User: The target is an S24 family peptidase.

Target sequence: MCNNKGCSKSDDPSGDHIRFERLDVIAALGDGYINNETAEVVDFVHVDKAWAREKLGGNLSRIQVITARGDSMQGTIEDGDVLFVDTSVRSFEGEGVYLLSFADGLKAKRLQASVSGGLLVISDNPLYRTETIENDKLEKLIICGKVRGAWHLSGF

Starting minibinder: SRIEAQLEALDAYHHAIQDRLVDKYFRKLRENAGSSREVYKRILREFQREYLKANARYRKARAAILAQ

Predicted starting complex, target first:
Amino acid sequence: MCNNKGCSKSDDPSGDHIRFERLDVIAALGDGYINNETAEVVDFVHVDKAWAREKLGGNLSRIQVITARGDSMQGTIEDGDVLFVDTSVRSFEGEGVYLLSFADGLKAKRLQASVSGGLLVISDNPLYRTETIENDKLEKLIICGKVRGAWHLSGF
Amino acid sequence: SRIEAQLEALDAYHHAIQDRLVDKYFRKLRENAGSSREVYKRILREFQREYLKANARYRKARAAILAQ
């Protein structure tokens, strides 16, 4: 049994990697997704422990690995990227990319504090409109986690 | 103060509930991998309902503590 932070039951036998199950749930990156696809466990992602601790923080048991779909975060997160989501983050803790639950599905968006006391919901693709959430609407915002890292898997 | 201690305990309790709900949501997605779009939509709506209900209960409890 692994007792240190960031260790999982499925650790690599050599002890220098951590294994994550990758869930292909469409974290819709853009508007215009009409259908949410089904969730599938598609494979395992093996990650160097030193990299995981540096990039993902100390609570690796709370990391969910999902596939990004769509183009609303283009320039920061590309379609098909592997996202490492820290699900221990339950509220806004500063500017960053968060996994949010909307009526039509999970979406990755940038959150930033507004000078007026609300939050800006930003698509990093400039073709998409920034939305402001204030006061009573903030109560309905559901933060599922914070994106700590992304891997771009370009074709070879 | 006593009020501050009550709020701190309520916050910790609420955060634990939020964690369990998010963990349950991802667990249900994994357990139902490959299911129909309708099953996926039901899991999403159940999660959202439970999460917002927990938030509403938290706000009510918090207001009651502050009104003492």

All structures and effects on binding here come from computation rather than measurement.

What does p.Tyr40Met/p.Arg59Ser do to the binder?

Advisor: Predicted affinity is essentially unchanged. Binder position 40, in the second helix, trades target Val25 for Ala39, while Ser59 gives up the salt bridge to target Glu139. That bridge may be dispensable. The starting design remains the parent, the best so far.

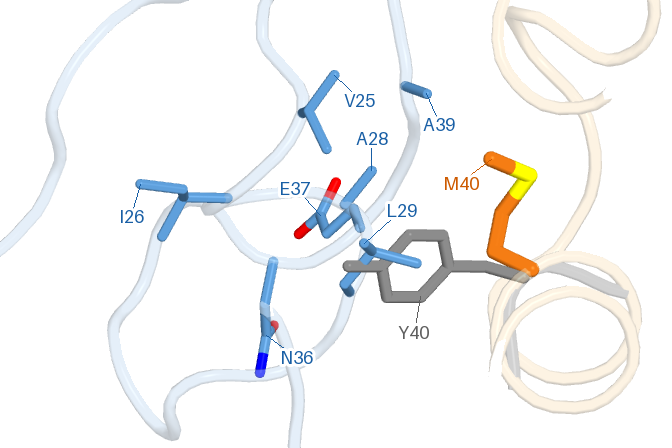
The p.Tyr40Met replacement near target Val25 and Ala39, with the old side chain gray, the new one orange and target residues blue. The close-ups each come from a single predicted structure, whose polar contacts are dashed; the text goes by what most predictions agree on, which may be fewer bonds.

User: What about p.Tyr40Lys/p.Gln48Val?

Advisor: It ranks far worse. Binder Lys40 leaves target Val25 and pairs with target Glu40, while Val48 cannot make glutamine's hydrogen bonds to target Ser101 and Phe102. Bonds to the target backbone at Glu21 and Ala39 also disappear. Neither replacement can be blamed alone, and both are dropped.

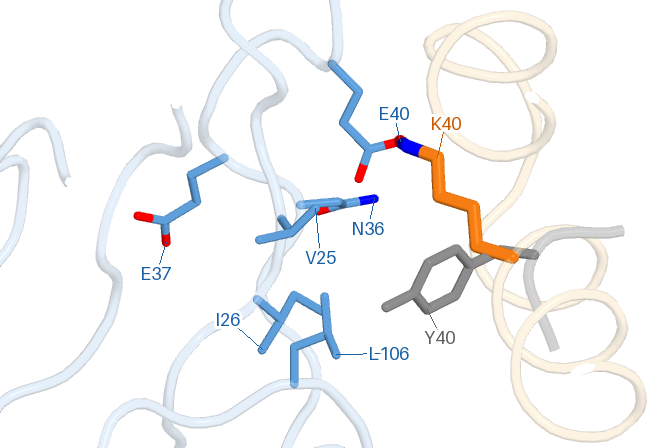
The p.Tyr40Lys replacement near target Val25 and Glu40.

User: How does p.His15Lys fare?

Advisor: Predicted affinity is higher, making this the new parent. In the binder's first helix, His15 lies against target Arg90, whereas Lys15 hydrogen-bonds to the backbone of target Ser88. Lysine's flexible reach plausibly helps. Binder Val22 also shifts from target Thr87 to Arg90.

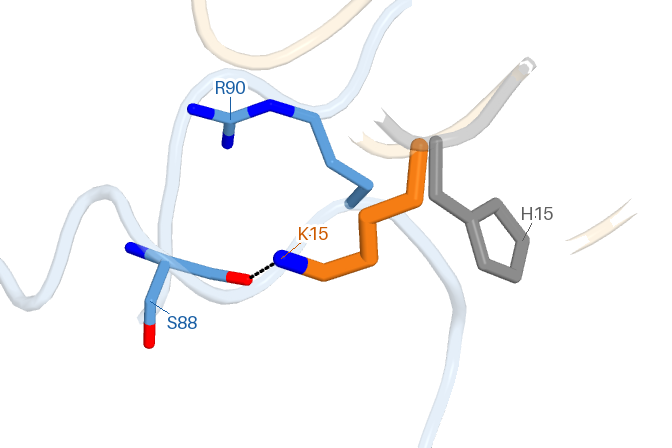
The p.His15Lys replacement beside target Ser88 and Arg90.

User: And p.Gln18Lys/p.Leu29Met?

Advisor: This round ranks about level, so the parent stays. Either side chain at binder position 18 rests on target Arg90. Binder position 29 exchanges target Val25 and Ala39 for Leu23, perhaps an even trade of hydrophobic contacts.

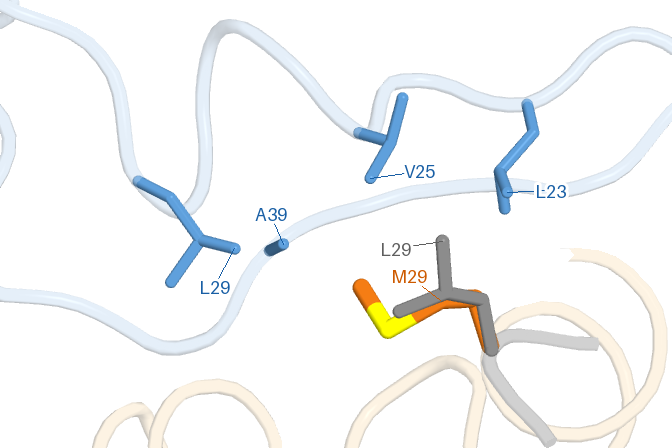
The binder's p.Leu29Met replacement among target Leu23, Val25 and Ala39.

User: What happens with p.Leu44His?

Advisor: It is superior by the score and is carried forward. Binder Leu44 touches target Asp104 and Gly105. Histidine keeps Gly105, reaches target Leu29 and hydrogen-bonds to the backbone of target Phe102. The site seems to suit a ring that can both pack and satisfy a polar backbone group.

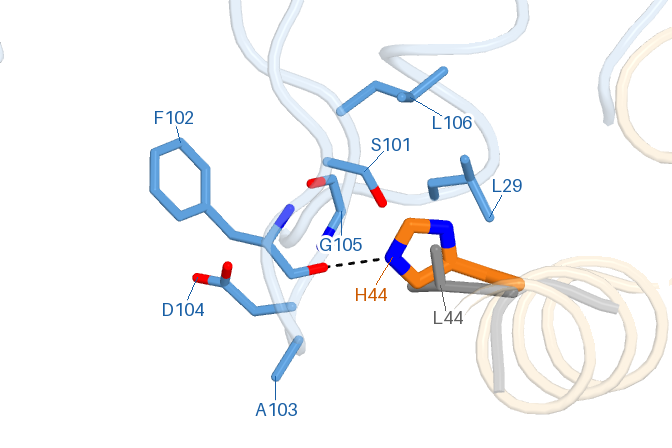
The p.Leu44His replacement with target Leu29, Phe102 and Gly105.

User: What does p.Ser35Lys/p.Tyr40Leu do?

Advisor: The pair ranks better and joins the parent. Binder Lys35, in the loop, only grazes the target, as serine does. Binder Leu40 stays against target Ala39 but loses tyrosine's hydrogen bond there and its contact with Ala28. Meanwhile, binder Arg37 and Arg30 gain bonds to the target backbone at Ala28 and Glu21, respectively. The smaller leucine may let its neighbours settle, though neither replacement is tested alone.

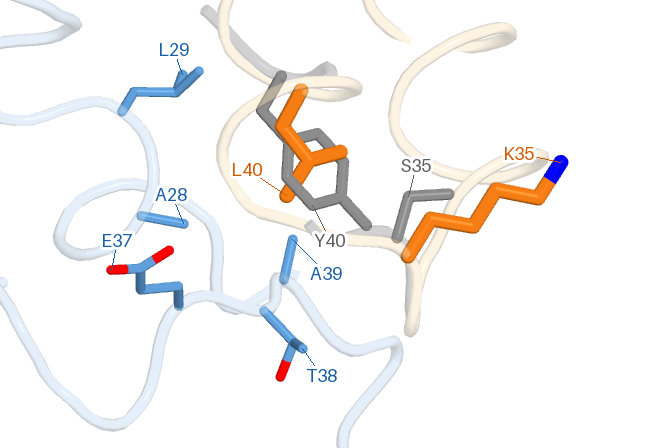
The p.Ser35Lys/p.Tyr40Leu replacements near target Ala28, Thr38 and Ala39.

User: How about p.His44Ile?

Advisor: Predicted affinity is much lower, so histidine stays. Isoleucine still touches target Gly105 but loses target Leu29 and the bond to Phe102. Binder Arg37 also lets go of target Ala28 and Gly30, suggesting that histidine supports a wider hydrogen-bond network.

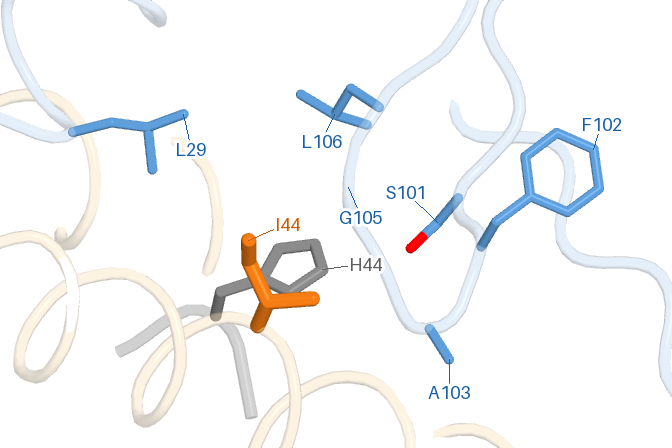
The p.His44Ile replacement with target Leu29, Phe102 and Gly105.

User: And p.Val22Trp?

Advisor: By the score it is far inferior, and it is discarded. Tryptophan keeps valine's contact with target Arg90 and adds Cys144. However, binder Lys15, Tyr25 and Leu29 lose target Ser88, Leu106 and Leu23, respectively. The bulky ring probably disturbs how the first helix sits.

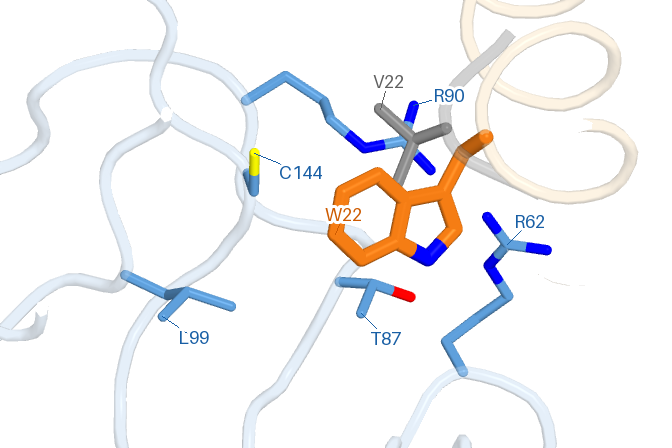
The p.Val22Trp replacement near target Arg90 and Cys144.

User: What comes of p.Tyr51Phe/p.Leu52Val?

Advisor: The ranking hardly moves, and the parent stands. Binder Phe51 retains target Ile142 and adds Arg90, so tyrosine's hydroxyl seems unnecessary. The shorter binder Val52 loses leucine's contacts with target Lys140 and Ile142, a loss that is either minor or offset.

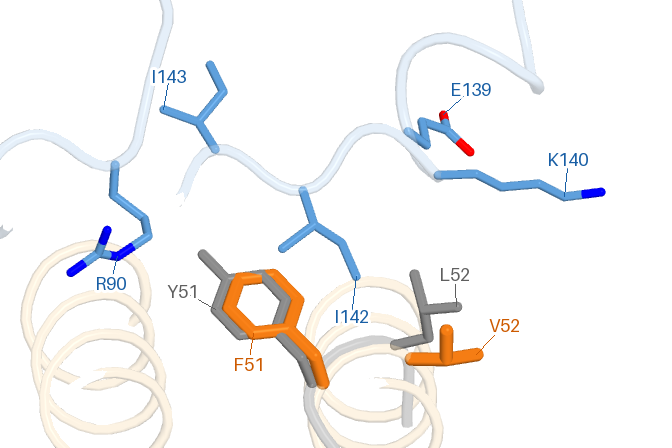
The p.Tyr51Phe/p.Leu52Val replacements near target Arg90, Lys140 and Ile142.

User: How does p.His44Phe compare?

Advisor: It ranks worse than the parent and is dropped. Phenylalanine keeps target Leu29 and Gly105 and adds Leu106, but cannot hydrogen-bond to Phe102. Binder Arg37 again loses target Ala28 and Gly30. Ring packing apparently replaces only part of what histidine offers.

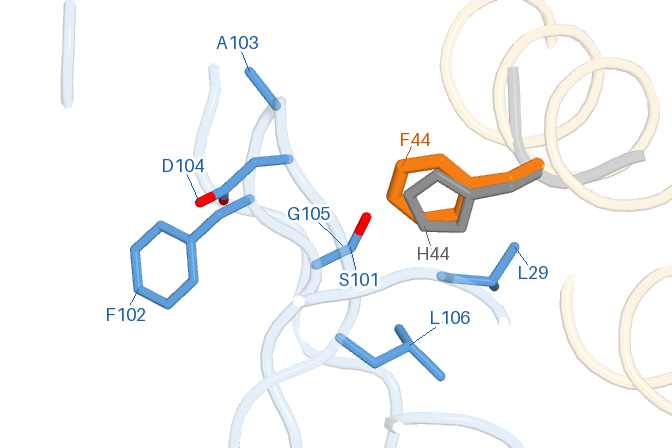
The p.His44Phe replacement with target Leu29, Phe102 and Leu106.

User: What about p.Lys35Arg/p.Arg59Leu?

Advisor: Predicted affinity stays about the same, and neither is kept. Binder position 35 still only brushes the target. Binder Leu59 touches target Glu139 without arginine's salt bridge, while binder Asn55 gains a bond to that glutamate's backbone, possibly compensating.

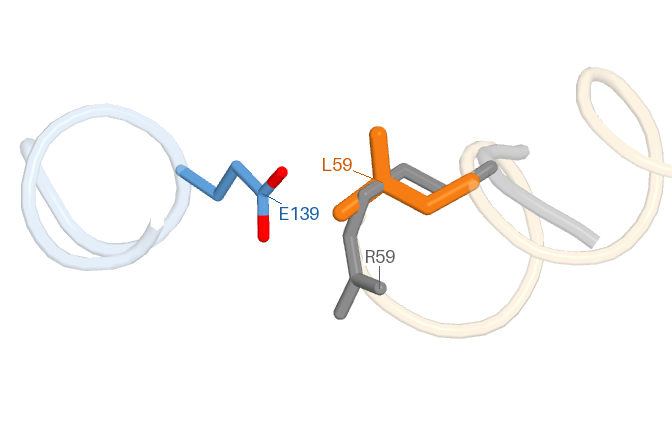
The p.Arg59Leu replacement beside target Glu139.

User: And p.Asp23Val/p.Tyr51Met?

Advisor: This round is comparable by the score, leaving the parent in place. Binder Val23 forfeits the salt bridge to target Arg62, while binder Met51 covers target Ile142 as tyrosine does. That hydrophobic contact appears not to need an aromatic ring.

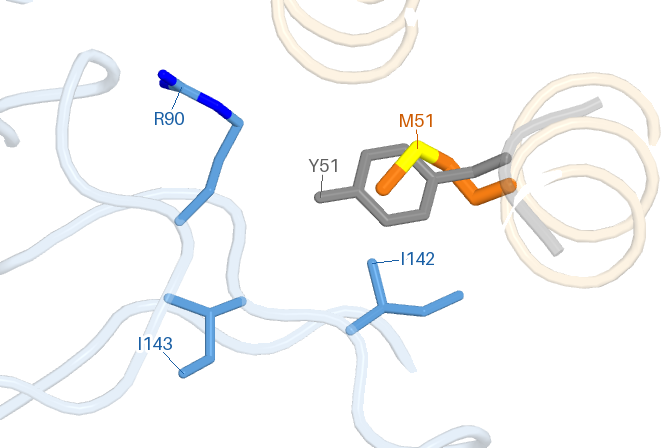
The p.Tyr51Met replacement near target Arg90 and Ile142.

User: What happens with p.Asp19Arg/p.Phe47Tyr?

Advisor: Predicted affinity is lower, so the parent is retained. Binder Asp19 forms salt bridges with target Arg62 and Arg90, whereas arginine puts a positive charge beside Arg62. Binder Tyr47 preserves phenylalanine's contacts with target Ile142 and Cys144. Repulsion is the likelier cause, but the added hydroxyl could contribute.

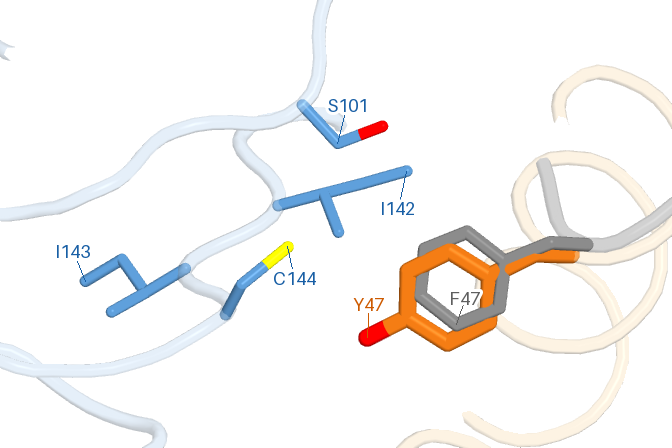
The p.Phe47Tyr replacement near target Ile142 and Cys144.

User: How does p.Gln48Val/p.Leu52Phe fare?

Advisor: It roughly ties with the parent, which stays. Binder Val48 exchanges hydrogen bonds to target Ser101 and Phe102 for contact with Ile142. Binder Phe52, like leucine, meets target Lys140 and Ile142. Valine is tolerated here, hinting that its earlier poor showing depends on the accompanying Lys40 or on that parent.

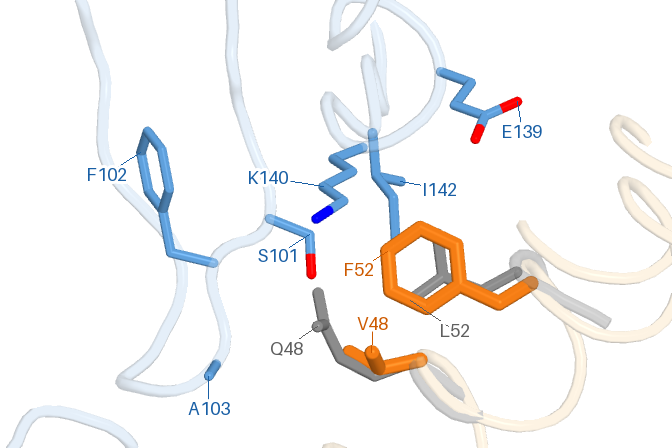
The p.Gln48Val/p.Leu52Phe replacements near target Ser101, Lys140 and Ile142.

User: What does p.Leu40Ala/p.Phe47Ile do?

Advisor: It ranks much worse and is set aside. Binder Ala40 no longer reaches target Ala39, and binder Ile47 loses the ring's contacts with target Ile142 and Cys144. Binder Arg37 and Lys41 also lose bonds to the target backbone. Reduced hydrophobic packing probably matters, though the two effects cannot be separated.

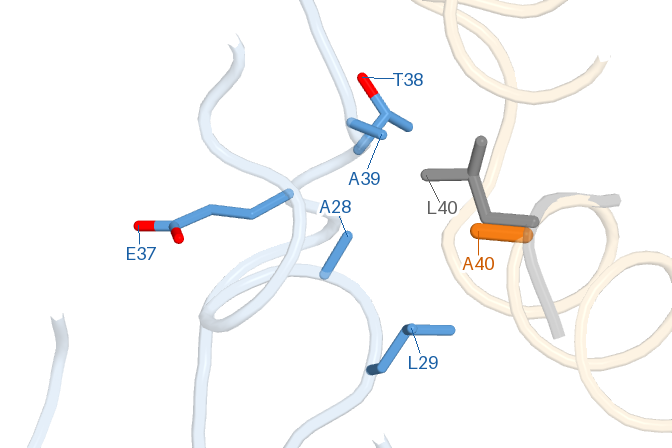
The p.Leu40Ala replacement near target Ala28, Leu29 and Ala39.

User: And p.Arg30Glu/p.Arg59Gln?

Advisor: There is little change in predicted affinity, and the parent holds. Binder Glu30 loses arginine's contacts with target Glu21, Leu23 and Gln64, and sits near the like-charged Glu21. Binder Gln59 touches target Glu139 without a salt bridge, while binder Asn55 bonds to its backbone. The contacts do not explain why these losses cost so little.

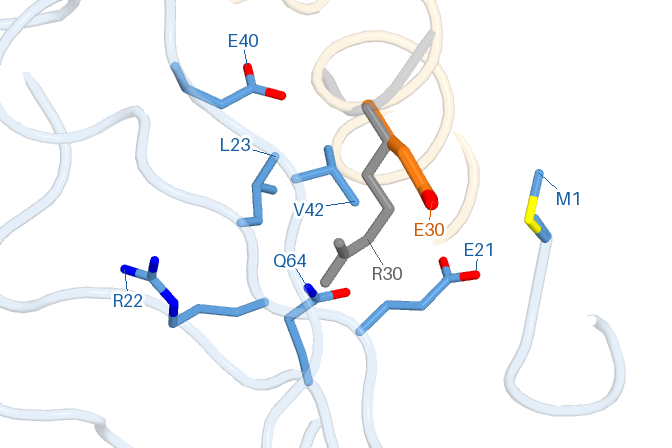
The p.Arg30Glu replacement near target Glu21, Leu23 and Gln64.

User: Which design is best overall?

Advisor: The one carrying p.His15Lys/p.Ser35Lys/p.Tyr40Leu/p.Leu44His ranks far better than the start, and its interface is predicted with confidence.

Final sequence: SRIEAQLEALDAYHKAIQDRLVDKYFRKLRENAGKSREVLKRIHREFQREYLKANARYRKARAAILAQ

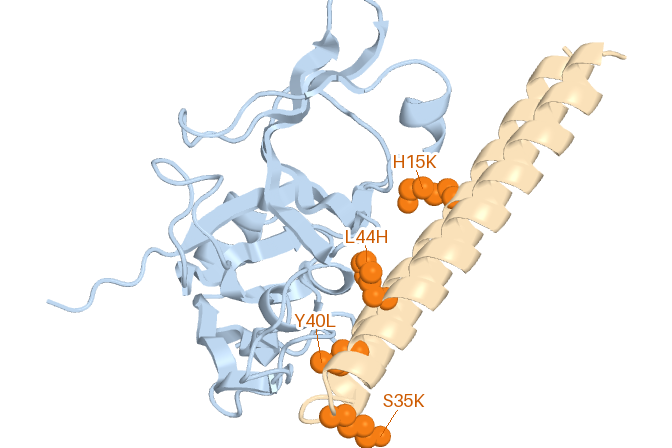
The final complex, with the target pale blue, the binder pale orange and side chains that differ from the start as orange spheres.

User: What does this target want from a binder?

Advisor: The predictions favor side chains that hydrogen-bond to the target's backbone, most clearly binder Lys15 to target Ser88 and binder His44 to target Phe102. They also favor compact valine over tryptophan at binder position 22.

Paired replacements give less certain support to binder Leu40 against target Ala39, an aromatic ring at binder position 47 against target Ile142 and Cys144, and acidic binder Asp19 facing target Arg62 and Arg90. Binder positions 18, 23, 29, 30, 35, 51, 52 and 59 appear more tolerant, even where salt bridges are lost.

By these predictions, a binder should avoid purely hydrophobic side chains at 44 and great bulk at 22, and probably also positive charge at 19 or 40 and shrinking 40 and 47 together.